# Side-chain substitutions in a minibinder for lumazine synthase

The target is 6,7-dimethyl-8-ribityllumazine synthase.

Target sequence: MAIFEGSFTTASNLKVGIVVARFNDLITNKILSGCLDCLKRHGLDTSETSETLDIVWVPGSFELPIAAKTLLKKSNYDVLISLGAVIRGETSHYDVVISEASKGIAQVSYDYDVPIIFGVLTTDSMQQALERAGIKNNLGWNYALQAIEMGSLIKNLN

Starting minibinder: SPYAGYSEEEAQQAALQVVFEALAEYEEYRARGRPEDREFLRALLELVSDMVDDLGAAAETGNAEEVLAEGAEELERIRREHRRRNQ

Predicted structure:
């Protein structure tokens, strides 16, 4: 029996791409900061000159899949993180945006054999979003942990 | 501090209320679309951003009263500056 797990001690060997939605950028900036803090503390270069981390901004969560696909066509990444925030009542198409973003990200991940963390925060209120994006915890940190785990796992399996 | 005697939980909830007051005011003025409100909008958003960070840190250190007091004072300073500039 062989057991395969991701590693948090080899994260500095990963090339990471982040695609970030600008819609609700107060929230998505906080989530991104949590991601960057986690990556930095695990040894990735998060500086402006980093060759192992790329960040792409898009208008909204609906655009996350096409940006992820385009990024994967441009370079080899071990893992991507997709970040967004969708709050019920701020868009007339809340369920459609979430469904199409998640479906599109999953399809891109399968098409390119690259894990993509789905870090789109979906809440019923701005208060809930703020509580999860820096006040009680920062889900961006958890998304980055998942990215390190999945990126290293897939890399080890290949 | 007018918030002396607040529990950590009470201070957190009150600080969050300051954040939501600032955010609501931001959305109201942003909807007007007036160029003269640009600095006010920037200051409100910066306050919201800073207070969210400070509240996150306070969850570890138990200093939500300080975040509340500083945030409430800064919101009033932003409001006073905006009123002064539009006289």
């Amino acid at each position: 029996m062989a057991i395969f797990e991701g590693s948090f001690t080899t994260a500095s060997n990963l090339k990471v791409g982040i695609v970030v939605a600008r819609f609700n950028d107060l929230i998505t900036n906080k989530i991104l900061s949590g991601c960057l803090d986690c990556l930095k503390r695990h040894g990735l270069d998060t500086s402006e000159t980093s060759e192992t981390l790329d960040i792409v901004w898009v208008p909204g969560s609906f655009e996350l899949p096409i940006a992820a696909k385009t990024l994967l066509k441009k370079s080899n990444y071990d893992v991507l993180i997709s970040l967004g925030a969708v709050i019920r009542g701020e868009t007339s198409h809340y369920d459609v945006v979430i469904s199409e973003a998640s479906k599109g990200i999953a399809q891109v991940s399968y098409d390119y054999d690259v894990p993509i963390i789905f870090g789109v925060l979906t809440t019923d209120s701005m208060q809930q979003a703020l509580e999860r994006a820096g006040i009680k915890n920062n889900l961006g940190w958890n998304y980055a942990l998942q990215a390190i785990e999945m990126g290293s796992l897939i890399k080890n399996l290949n | 501090s007018p918030y002396a005697g607040y529990s950590e939980e009470e201070a957190q909830q009150a600080a969050l209320q300051v954040v939501f007051e600032a955010l609501a005011e931001y959305e109201e003025y942003r909807a007007r679309g007036r160029p003269e409100d640009r600095e006010f909008l920037r200051a409100l958003l910066e306050l919201v951003s800073d207070m969210v960070d400070d509240l996150g840190a306070a969850a570890e250190t138990g200093n939500a009263e300080e975040v509340l007091a500083e945030g409430a004072e800064e919101l009033e300073r932003i409001r006073r500056e905006h009123r002064r500039r539009n006289q």

Every statement about binding here comes from evaluating predicted structures, so structures and outcomes alike are computed, not measured.

## Leu23Phe + Asp53Ile

What happens when the starting binder takes on Leu23Phe + Asp53Ile? Predicted binding is weaker. Originally, Leu23 in the binder's first helix rests against target Met126, while Asp53 in its second helix forms a salt bridge with target Lys30. Isoleucine cannot supply that charge, but the variant has no reliable placement, and neither substitution can be blamed alone. The start remains the working design.

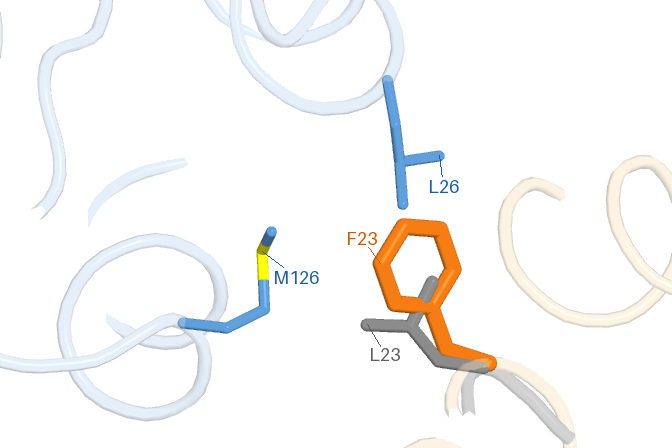
Leu23Phe, overlaid on the earlier pose near target Leu26 and Met126, with the old side chain gray, the new one orange and target residues blue. These views use one predicted model apiece and draw its polar contacts as dashes; a bond that most other predictions lack is treated as absent in the text.

## Val19Lys

How does the first helix respond to Val19Lys? The modelled interface deteriorates. Binder Val19 only grazes target Leu130, yet with lysine there the binder's position becomes uncertain. A charge may be unwelcome so near a hydrophobic surface, and valine stays.

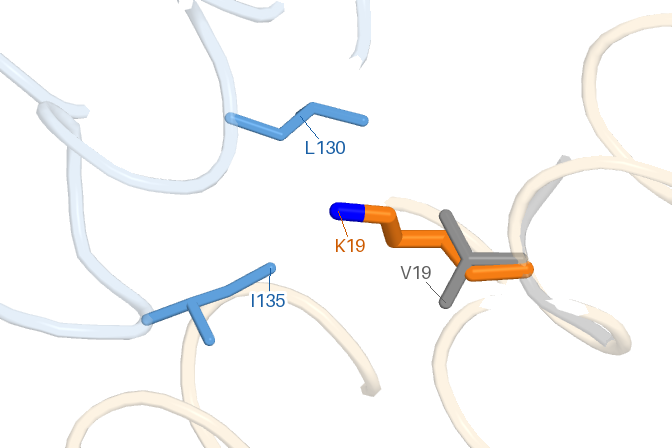
Val19Lys, superimposed on the earlier pose beside target Leu130 and Ile135.

## Ser49Glu

What does Ser49Glu do in the second helix? It weakens predicted binding. Binder Ser49 hydrogen-bonds to target Lys30, with backbone involvement. Glutamate could in principle pair with that lysine, but no dependable arrangement emerges. Perhaps the spacing suits only a short side chain, and serine is retained.

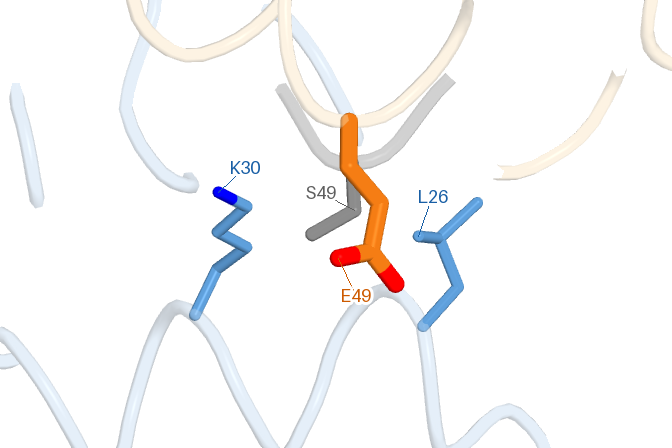
Ser49Glu with target Leu26 and Lys30.

## Val48Arg + Leu55Arg

How does the second helix fare with Val48Arg + Leu55Arg? Binding is predicted to be weaker, so both are dropped. Binder Val48 lies against target Leu26, and binder Leu55 against target Ile135. With the arginines, the complex cannot be modelled with confidence. Long, charged side chains plausibly make poor partners for these nonpolar residues, though their separate effects are unknown.

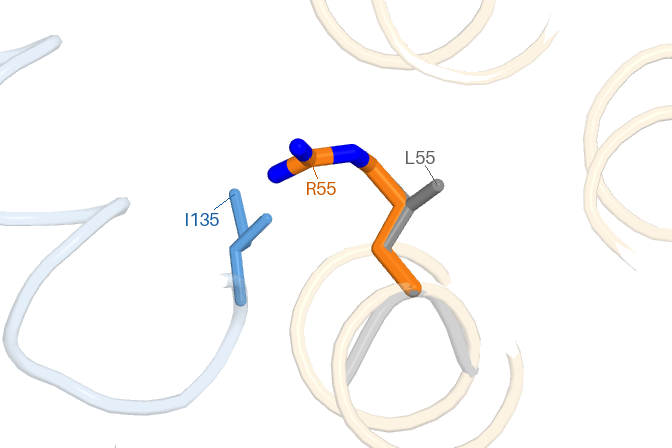
Leu55Arg, laid over the earlier pose next to target Ile135.

## Leu45Phe

What follows from Leu45Phe, earlier in the same helix? The modelled interface improves greatly. Binder Leu45 has no consistent contact with the target, whereas phenylalanine lies against target Asp25, Leu26 and Asn29. Its broad, flat ring seems to cover a stretch of helix that leucine misses.

The binder's first helix gains too: Leu23 now meets target Leu26, and Tyr26 both leans on and hydrogen-bonds to target Asp25. This becomes the working design.

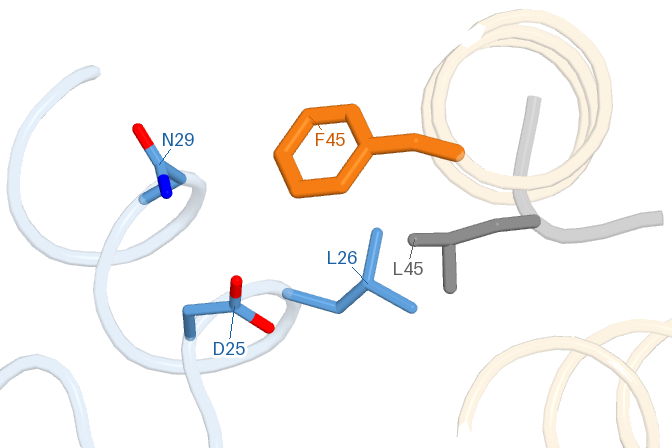
Leu45Phe beside target Asp25, Leu26 and Asn29.

## Arg30Lys

Does it matter which positive residue the first helix carries, as in Arg30Lys? It does: predicted binding is stronger. Both arginine and lysine form a salt bridge with target Asp25, while binder Phe20 loses its contacts with target Gln127 and Leu130. These contacts do not explain the gain. Binder Lys30 joins Phe45 in the working design.

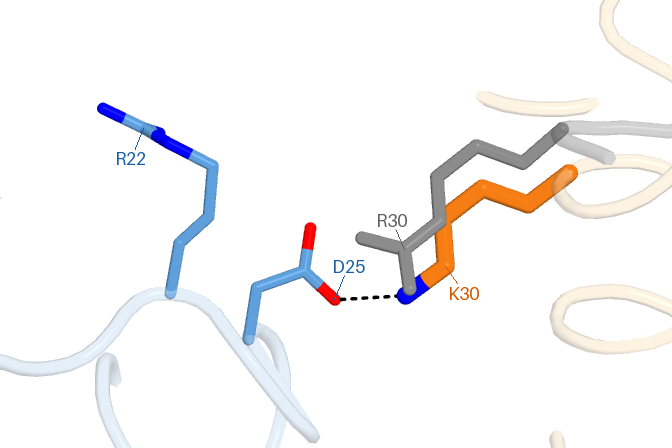
The binder's Arg30Lys with target Arg22 and Asp25.

## Val52Ala + Asp53Pro

Where does Val52Ala + Asp53Pro lead? To much weaker predicted binding. In the working design's second helix, Val52 nestles against target Lys30, Gly134 and Ile135, and Asp53 pairs with the charge of target Lys30. The variant has no trustworthy docking position and is set aside. Alanine offers less surface, while proline removes the charge and tends to disrupt helices, so either could contribute.

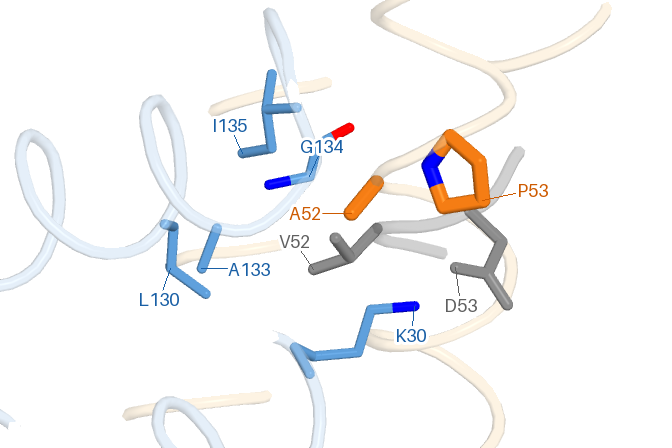
Val52Ala + Asp53Pro among target Lys30, Leu130, Ala133, Gly134 and Ile135.

## Val52Tyr

And if that side chain grows instead, with Val52Tyr? The modelled interface deteriorates sharply. Valine's fit against target Lys30, Gly134 and Ile135 gives way to an uncertain placement of the whole binder. This spot, where a target helix meets a loop, probably lacks room for tyrosine. The working design keeps valine.

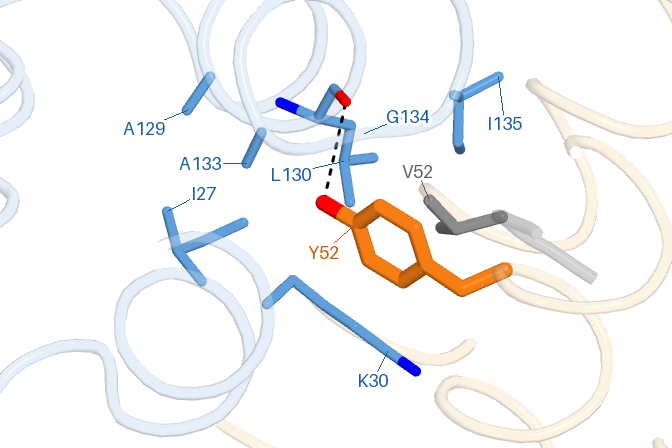
Val52Tyr with surrounding target residues, including Lys30, Leu130, Gly134 and Ile135.

## Glu27Asp + Phe45Trp

What comes of a shorter acid and a larger ring, Glu27Asp + Phe45Trp? Predicted binding is far weaker, and neither is kept. Binder Glu27, in the first helix, sits near the like charge of target Asp25, while aspartate makes no lasting contact. Binder Trp45 still touches target Leu26 but loses the contact Phe45 has with target Asn29.

The binder also shifts: its Leu23 leaves target Met126 and Leu130, and its Tyr26 loses the hydrogen bond to target Asp25. An oversized ring could be responsible, but this design does not isolate it.

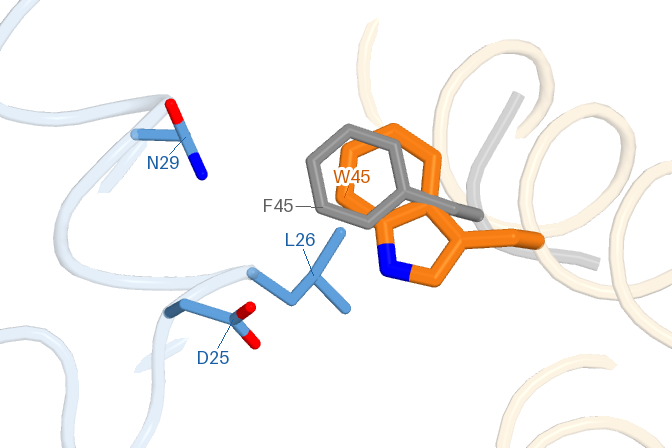
Phe45Trp near target Asp25, Leu26 and Asn29.

## Leu16Thr

How much difference does Leu16Thr make in the first helix? Predicted binding is about the same. Binder Leu16 rests on target Gln127, whereas the smaller, more polar threonine only brushes target Gln127 and Ile135. Binder Phe20 regains contact with that glutamine, which may compensate. The working design is unchanged.

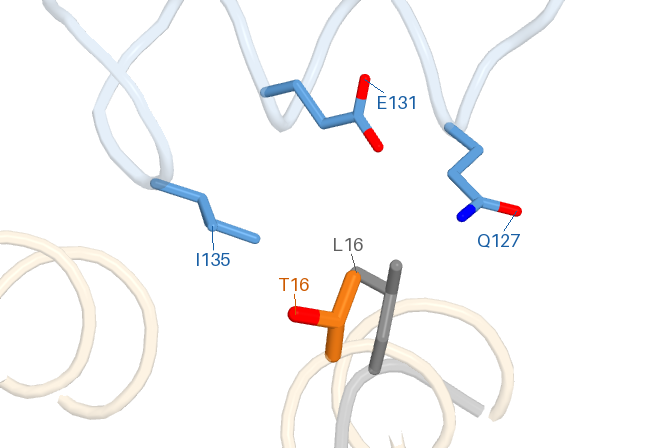
Leu16Thr with target Gln127, Glu131 and Ile135.

## Glu27His

What is the effect of removing a negative charge through Glu27His? The modelled interface deteriorates. Binder Glu27 lies close to target Asp25, an apparent repulsion, and histidine instead makes faint contact with target Asn24 and Met126. Binder Phe20 picks up target Gln127 and Leu130, but binder Leu23 loses target Leu26. That loss may outweigh any electrostatic relief, although the contacts do not settle it. Glutamate stays.

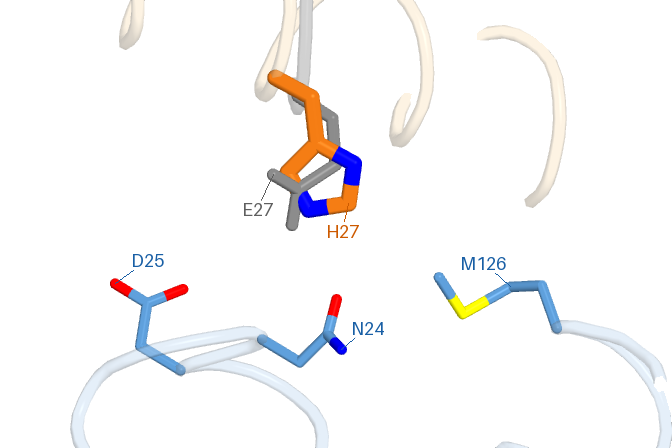
Glu27His alongside target Asn24, Asp25 and Met126.

## Phe45Met

Can a flexible side chain stand in for a ring, as in Phe45Met? Predicted binding comes out weaker. Methionine holds on to target Leu26 but not Asn29, and binder Phe20's renewed contacts with target Gln127 and Leu130 evidently do not make up the difference. Taken with leucine and, less cleanly, tryptophan, this suggests that position 45 needs a particular shape as well as hydrophobicity. Phenylalanine remains.

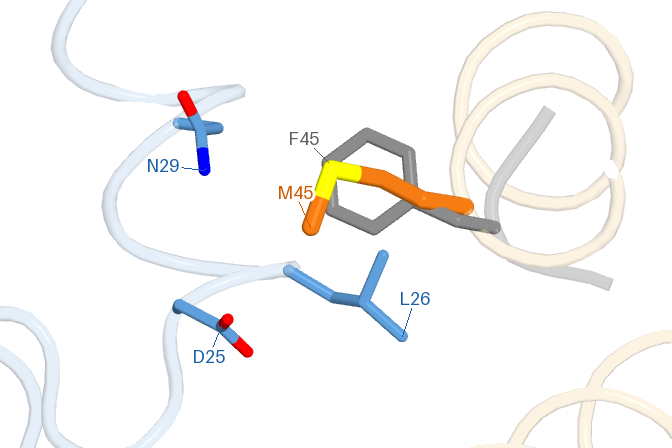
Phe45Met beside target Asp25, Leu26 and Asn29.

## Leu55Val

What does shortening a second-helix side chain with Leu55Val bring? The modelled interface holds roughly level. Leucine sits against target Ile135, which valine scarcely reaches. Meanwhile, binder Leu16 trades target Gln127 for Ile135, and binder Phe20 trades target Met126 for Gln127 and Leu130. The first helix may be covering for the lost contact. The working design retains Leu55.

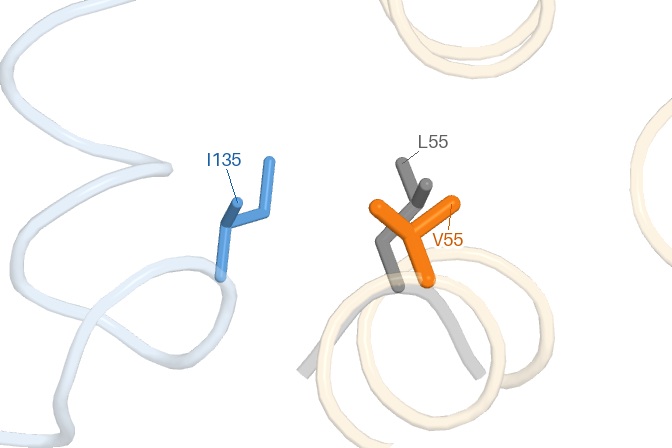
Leu55Val next to target Ile135.

## Phe20Ala

What if Phe20Ala takes an entire ring from the first helix? Predicted binding hardly changes. Binder Phe20 contacts target Met126 in the working design, while alanine just skims target Gln127 and Leu130, and binder Leu16 gains target Glu131. The ring's partners vary from design to design, consistent with a loose, dispensable contact. The substitution is not carried forward.

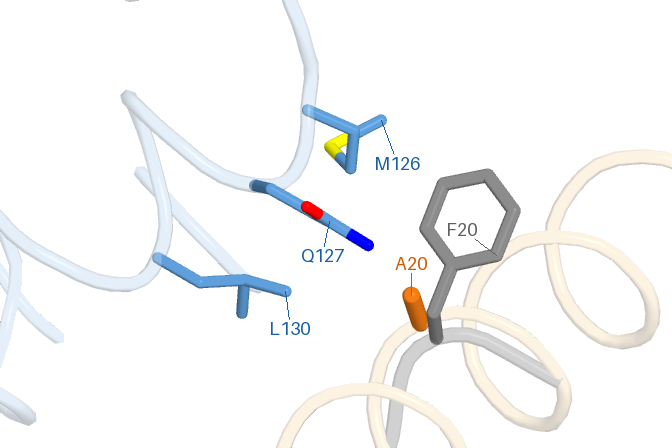
Phe20Ala with target Met126, Gln127 and Leu130.

## Leu16Glu + Leu23Ala

How does the first helix take Leu16Glu + Leu23Ala? The modelled interface improves, and both enter the working design. Binder Glu16 exchanges leucine's contact with target Gln127 for one with Ile135, despite approaching the like charge of target Glu131. Binder Ala23 only lightly touches target Leu26, Met126 and Leu130, where leucine sits snugly.

Elsewhere, binder Phe20 moves from target Met126 to Gln127 and Leu130, and binder Glu27 settles against that methionine. A smaller residue may let its neighbours fit better, but neither substitution can be credited alone.

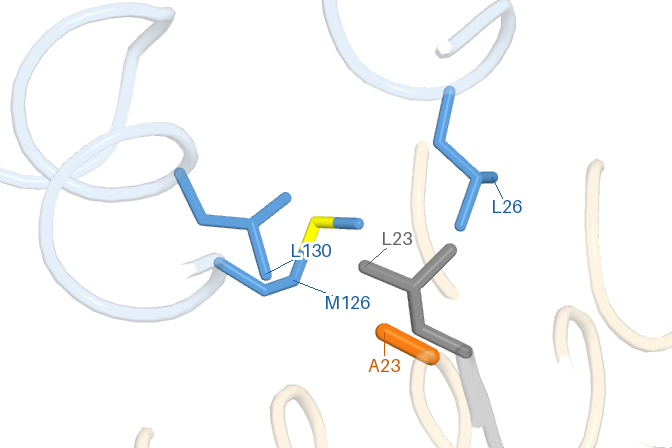
Leu23Ala facing target Leu26, Met126 and Leu130.

## Leu16Glu + Leu23Ala + Arg30Lys + Leu45Phe

The best design overall combines these substitutions. Its interface is modelled with confidence, and its predicted binding is far stronger than that of the start.

Final sequence: SPYAGYSEEEAQQAAEQVVFEAAAEYEEYKARGRPEDREFLRALFELVSDMVDDLGAAAETGNAEEVLAEGAEELERIRREHRRRNQ

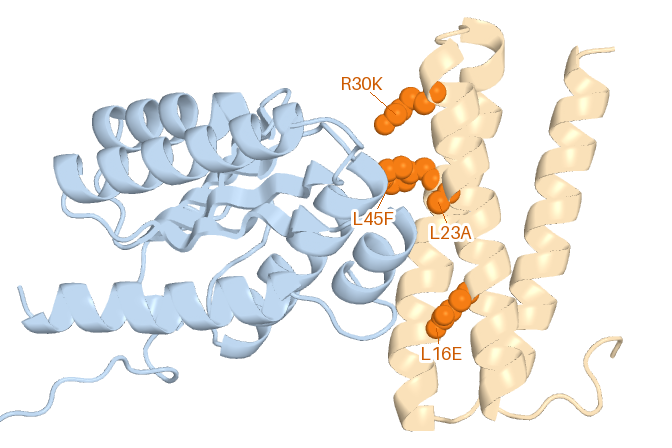
The whole final complex, with the target pale blue, the binder pale orange and side chains that differ from the start as orange spheres.

So what does this target want from a binder? On the binder's second helix, the predictions favor phenylalanine at 45 against target Asp25, Leu26 and Asn29. They also favor modest nonpolar side chains: Val48 for target Leu26, Val52 by target Gly134 and Ile135, and leucine or valine at 55. Binder Ser49 and Asp53 give target Lys30 a small hydrogen-bonding partner and an opposite charge.

On the first helix, the favored arrangement presents Tyr26 and binder Lys30 to target Asp25, and keeps glutamate over histidine at 27. Binder positions 16, 20 and 23 appear less dependent on hydrophobic bulk, although Glu16 and Ala23 are supported only as a pair.

The predictions argue against lysine at binder position 19, methionine at 45, glutamate at 49 and especially tyrosine at 52. Paired substitutions also suggest caution with arginines at 48 and 55, tryptophan at 45, and replacing the acid at 53.